Substitutions in a nanobody against Aeropyrum thioredoxin

The target is thioredoxin from Aeropyrum: MSLSYVKEGLAVLEDGRLIYITPEEFRQLLQGDAILAVYSKTCPHCHRDWPQLIQASKEVDVPIVMFIWGSLIGERELSAARLEMNKAGVEGTPTLVFYKEGRIVDKLVGATPWSLKVEKAREIYGGEGHHHHHH

The starting binder is a nanobody, numbered sequentially along its chain: QVQLQESGGGLVQAGGSLRLSCAASGNVSSIKGMGWYRQAPGKEREFVAGILAGVTLYADSVKGRFTISRDNAKNTVYLQMNSLKPEDTAVYYCAAAVAGSVTRYWGQGTQVTVSS

Co-folded model of the target and the binder:
Amino acid sequence: MSLSYVKEGLAVLEDGRLIYITPEEFRQLLQGDAILAVYSKTCPHCHRDWPQLIQASKEVDVPIVMFIWGSLIGERELSAARLEMNKAGVEGTPTLVFYKEGRIVDKLVGATPWSLKVEKAREIYGGEGHHHHHH
Amino acid sequence: QVQLQESGGGLVQAGGSLRLSCAASGNVSSIKGMGWYRQAPGKEREFVAGILAGVTLYADSVKGRFTISRDNAKNTVYLQMNSLKPEDTAVYYCAAAVAGSVTRYWGQGTQVTVSS
Repeated sequence: MSLSYVKEGLAVLEDGRLIYITPEEFRQLLQGDAILAVYSKTCPHCHRDWPQLIQASKEVDVPIVMFIWGSLIGERELSAARLEMNKAGVEGTPTLVFYKEGRIVDKLVGATPWSLKVEKAREIYGGEGHHHHHH
Repeated sequence: QVQLQESGGGLVQAGGSLRLSCAASGNVSSIKGMGWYRQAPGKEREFVAGILAGVTLYADSVKGRFTISRDNAKNTVYLQMNSLKPEDTAVYYCAAAVAGSVTRYWGQGTQVTVSS
């Protein structure tokens, strides 16, 4: 699905599908291992990068937690995302912010190939093979 | 369409336990996340616990006391509530997130009352 047709808001990207979430769920997901993806509907680089993010979402084992920014974004969603963007020093889009156990450990700024996104995720979260399993 | 049916609410003494259940029916294959919210009188509905994106999530106020779990064969999620406090008194709502929808499906709610 093209970014042009995507609704702005907070969501989880799972297997190429968006599942919209509340600000509280957004904050709670970022307390663990997760990738915050900051995208804007008016950003040409975000539109070019979108297929790369979708492909990466099929290869990474941690949640990809989306902030999709647009002119109709709700104040509560913007407030929650802005707090995390300030903590990470996010200044542009697209940006991936890597959380490990709730701490920001790295960023990827700008449009990047899906393979680089996956490689970075494996460096941070890899080696165990069971990143998301509970039980 | 997805339908959600809660059960297991009731009256319990402080320090006690209850187990809530939420059975999903209808288009259950479209469900991508399930969880629990609660609403006390005069307060906004607030998140309690959820299973979403392969992880379990808990509100800070219930962490360590409540456990969410899922029985895939029955399309049911459970909320085990231990060490209950009067502050946990609320109507508890089951919620389901489905692919491609910005809205949530909600159950009718079940009352939990914790007496001191």

All structures and changes in binding described here are computed predictions, unconfirmed by measurement.

1. Does A53V, in CDR2, improve on the starting design? No; predicted binding is neither better nor worse. Alanine lies against target V12 and P63, whereas valine meets V12 and E14, and binder V55 picks up target L29. The larger side chain seems to trade contacts without a net gain, and the starting design remains the running best.

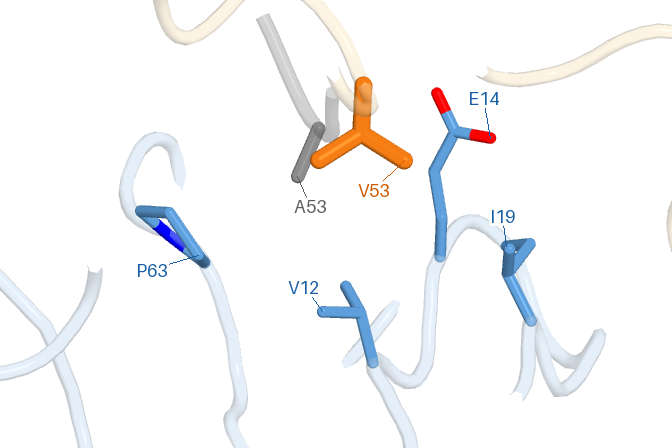
Close-up of A53V with target V12, E14, I19 and P63, showing the old side chain in gray, the new one in orange and target residues in blue. In every panel, a dashed line is a polar contact in that particular model; the description keeps to bonds found in a majority of the models.

2. Would one expect Y58R, in CDR2, to bind less well than the running best? Yes, weaker binding is predicted. Tyrosine and arginine both only graze target Q28. Binder V55 gains target L29 while binder A53 loses target P63, but both shifts also accompany candidate 1, so the contacts leave the decline unexplained. Y58 stays.

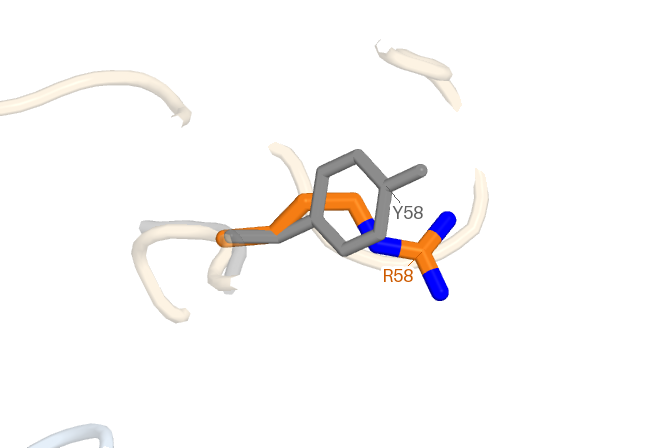
Close-up of Y58R, with no target residue near enough to be drawn.

3. Does L52I, in CDR2, compromise binding? It doesn't; it is predicted to strengthen it. Leucine rests on target I21, and isoleucine keeps that contact while also reaching E25. Binder V55 settles against target L29 and P63, as binder A53 comes away from V12 and P63. Branching closer to the backbone may fit this largely nonpolar patch better. L52I enters the running best.

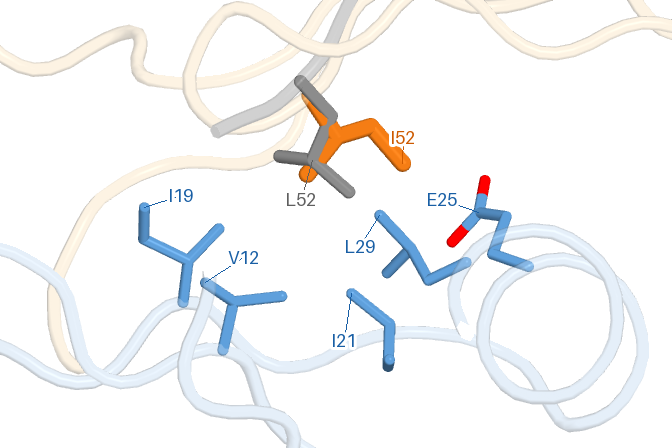
Close-up of L52I with target V12, I19, I21, E25 and L29.

4. In which direction does R104Y, in CDR3, push binding? Sharply downward, the prediction says. Arginine forms a salt bridge with target E25, and with tyrosine the binder cannot be placed reliably on the target. A neutral ring cannot replace that charge pairing, which is the likely cause. R104 is retained.

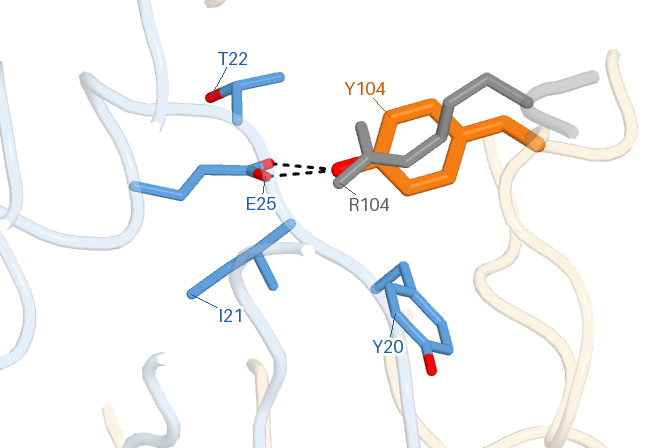
Close-up of R104Y with target Y20, I21, T22 and E25.

5. Does S101N, in CDR3, help or harm binding? Neither, really, as modelled. Serine and asparagine each only brush target Y20, so exchanging these small polar side chains probably gives the target little to respond to. The running best is unchanged.

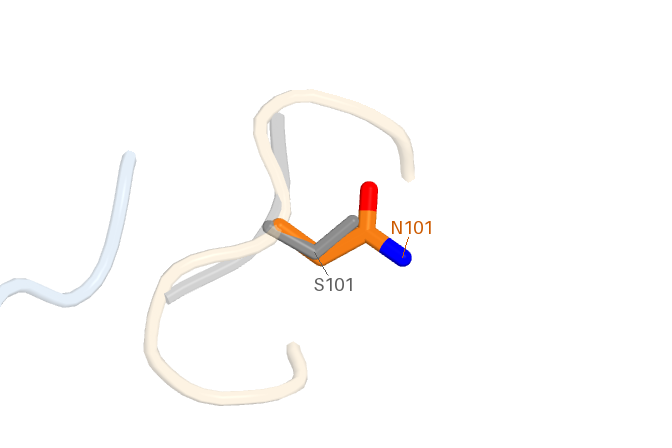
Close-up of S101N, with no target residue near enough to be drawn.

6. Is L57R, in CDR2, an improvement in binding? No, it is a large predicted regression. Leucine lies across target Q28 and L29, while the arginine variant yields no dependable binding arrangement. A long, charged side chain is presumably a poor substitute for nonpolar contact with this helix. L57 stays.

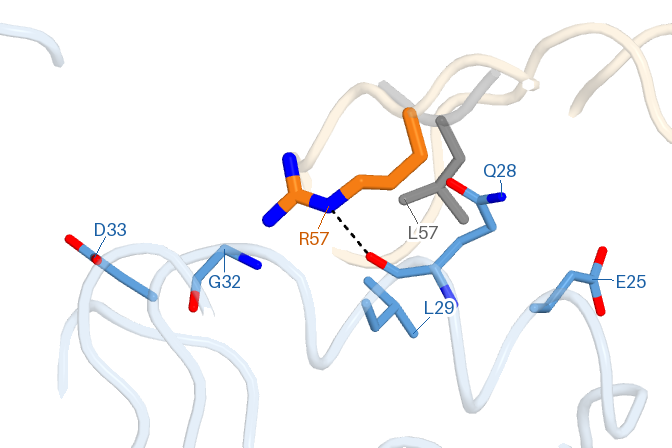
Close-up of L57R with target E25, Q28, L29, G32 and D33.

7. Would one expect A53V, now alongside I52, to bind less well than the running best? No; better binding is predicted. In this background alanine scarcely reaches target V12 and E14, whereas valine sits against both and against I19. In candidate 1 valine displaced an existing contact, but here it appears to fill space left open after L52I. The running best becomes L52I+A53V.

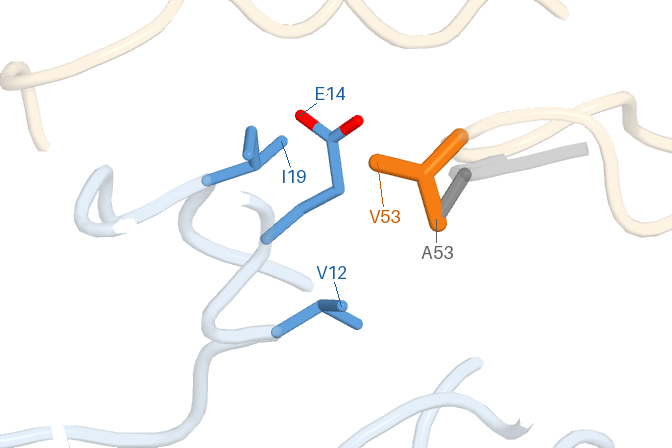
Close-up of A53V with target V12, E14 and I19.

8. Does V98I, in CDR3, compromise binding? No, predicted binding is intact. Valine skims target L18 and I19, and isoleucine skims only L18. Elsewhere, binder K32 gains a salt bridge to target E14 and the binder's Y58 backbone gains a hydrogen bond to target Q28, while binder V55 loses target P63. These shifts may offset one another, and V98I is not adopted.

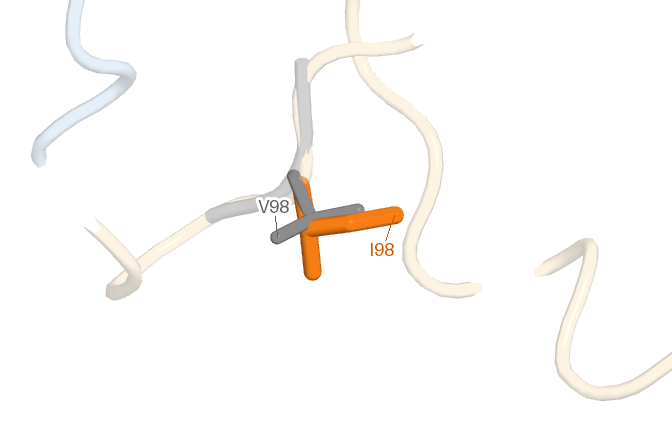
Close-up of V98I, with no target residue near enough to be drawn.

9. Which way does K32E, in CDR1, move binding? Far downward, by the prediction. This is surprising, because lysine sits near the like charge of target R17, and glutamate forms a salt bridge with it while keeping contact with I19. However, binder F47 loses target Q28 and binder V55 loses target P63, although binder L57 gains target E25. Glutamate may also be repelled by target E14, which lysine can pair with. K32 is kept.

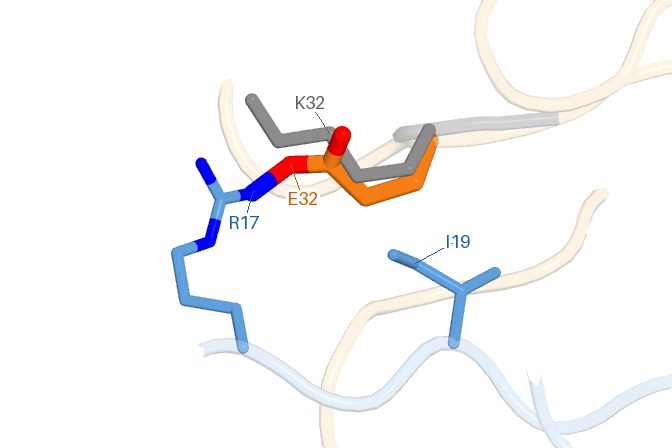
Close-up of K32E with target R17 and I19.

10. Does Y58F, in CDR2, help or harm binding? Neither, according to the prediction. Marginal contact with target Q28 becomes a backbone hydrogen bond, binder L57 gains target E25, and binder D60 forms a salt bridge with target R27. These additions bring no evident benefit. The hydroxyl seems dispensable, though candidate 2 suggests that the ring may matter. The running best stands.

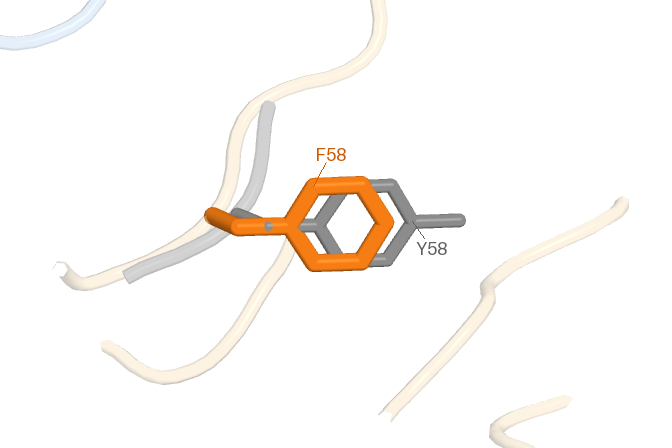
Close-up of Y58F, with no target residue near enough to be drawn.

11. Does A97K, in CDR3, improve binding? No, the predicted regression is severe. Alanine makes only faint contact with target I19 and Y20, yet with lysine no credible complex emerges. There may be too little room here for a long, charged side chain. A97 remains.

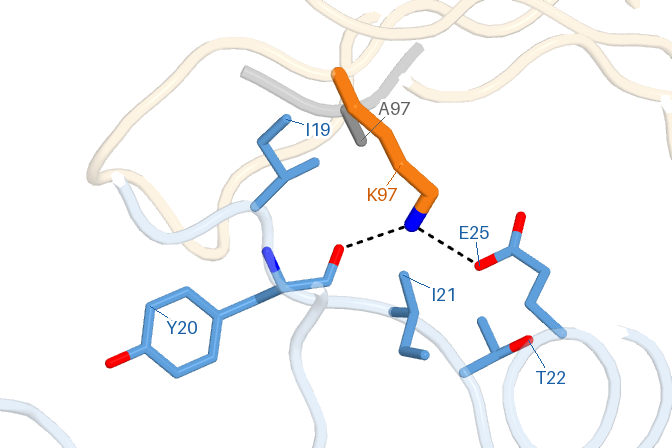
Close-up of A97K with target I19, Y20, I21, T22 and E25.

12. Is V102M, in CDR3, expected to bind less well than the running best? No, comparable binding is predicted. Valine and methionine both lean on target K7 and Y20. The site appears to accept either nonpolar shape without rewarding extra length, and valine stays.

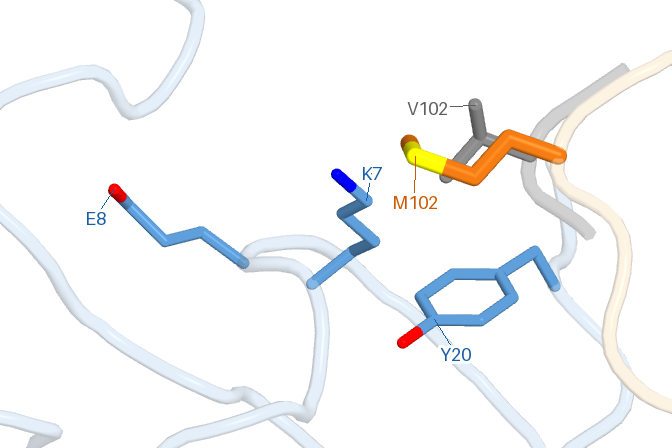
Close-up of V102M with target K7, E8 and Y20.

13. Is binding compromised by V55I, in CDR2? No, it is predicted to hold steady. Both side chains nestle against target L29 and P63. Valine probably covers this hydrophobic spot well enough already, and it is retained.

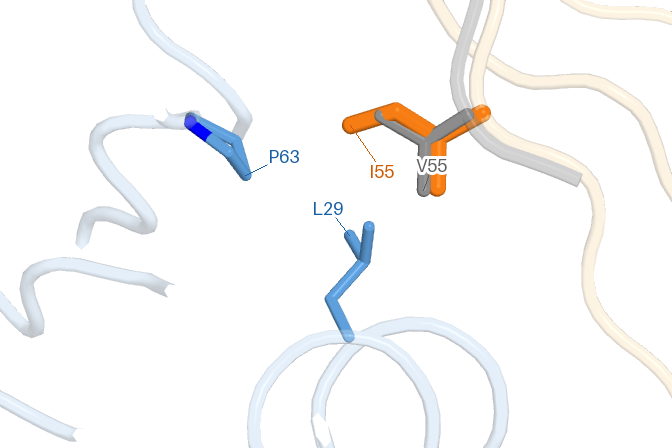
Close-up of V55I with target L29 and P63.

14. In which direction does G100P, in CDR3, push binding? Downward, as computed. The glycine backbone hydrogen-bonds to the backbone of target L18, whereas proline is left with only a glancing contact. Proline lacks an amide hydrogen and restricts the loop's shape, and either could break this pairing with the target strand. G100 stays.

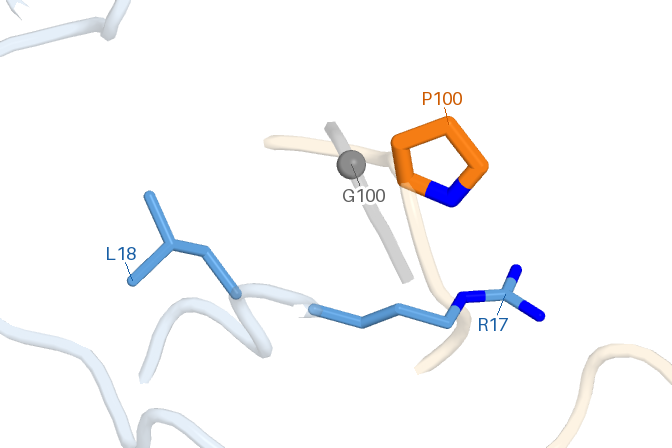
Close-up of G100P with target R17 and L18.

15. Does A59H, in CDR2, help or harm binding? Neither, in the prediction. Alanine lightly touches target Q28, and histidine just as lightly touches E24 and Q28. The position seems too peripheral for the added ring to matter, so the running best is unchanged.

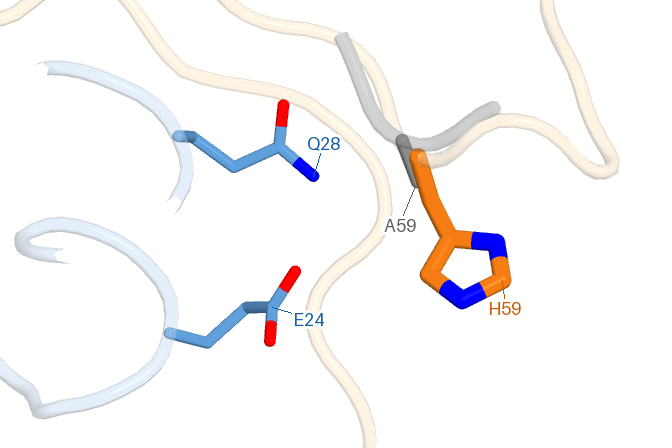
Close-up of A59H with target E24 and Q28.

16. Does R104Q, in CDR3, represent an improvement? No, predicted binding falls steeply. The salt bridge to target E25 is removed, and no trustworthy placement of the binder results. Glutamine, like tyrosine in candidate 4, can hydrogen-bond but is uncharged, which points to arginine's charge, perhaps with its reach, as the requirement. R104 stays.

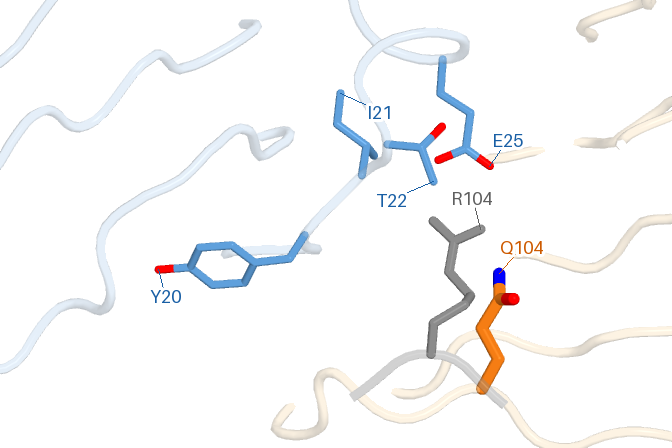
Close-up of R104Q with target Y20, I21, T22 and E25.

17. Would one expect V98L, in CDR3, to bind less well than the running best? No; stronger binding is predicted. Leucine, like valine, only skirts target L18 and I19, while binder K32 gains a salt bridge to target E14. That bridge also appears in candidate 8 without a net benefit, so the contacts do not fully explain the gain. V98L joins the running best.

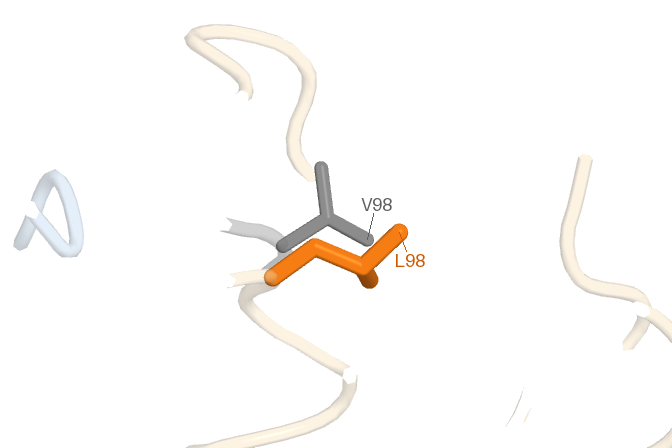
Close-up of V98L, with no target residue near enough to be drawn.

The best design overall is L52I+A53V+V98L, predicted to bind far better than the starting nanobody, with a confidently modelled interface: QVQLQESGGGLVQAGGSLRLSCAASGNVSSIKGMGWYRQAPGKEREFVAGIIVGVTLYADSVKGRFTISRDNAKNTVYLQMNSLKPEDTAVYYCAAALAGSVTRYWGQGTQVTVSS

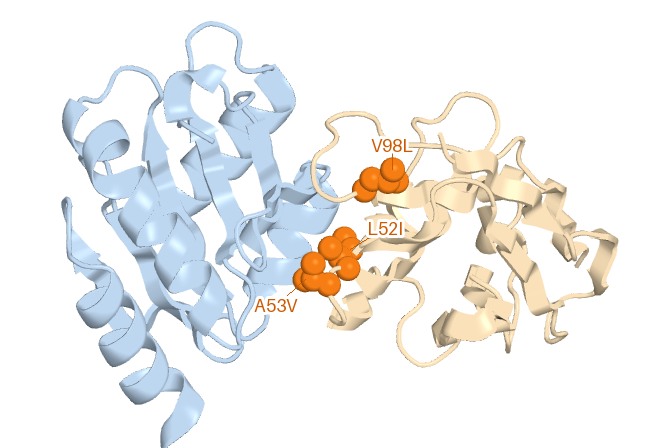
The whole final complex, with the target in pale blue, the binder in pale orange and the side chains that differ from the start as orange spheres.

Against this target, the predictions favor nonpolar side chains in CDR2: binder I52 on target I21 and E25, V53 on V12 and E14, V55 on L29 and P63, and L57 on Q28 and L29. Their fit is interdependent, since V53 helps only once I52 is present.

In CDR3 they favor arginine at 104, which pairs with target E25 and hydrogen-bonds to the Y20 backbone. They also favor a small residue at 97, leucine at 98, glycine at 100 for backbone pairing with target L18, and a nonpolar residue at 102 against target K7 and Y20. In CDR1, lysine is preferred at 32, beside target E14 and I19. Further modelled contacts, untested by substitution, join binder Y37 to target T22 and E25, E44 to R76, F47 to E24, E25 and Q28, and A99 to R17 and I19.

The predictions disfavor neutral replacements for binder R104, long positive side chains at 57 and 97, glutamate at 32, arginine at 58 and proline at 100. The larger side chains tried at 55, 59, 101 and 102 are tolerated but bring no predicted gain.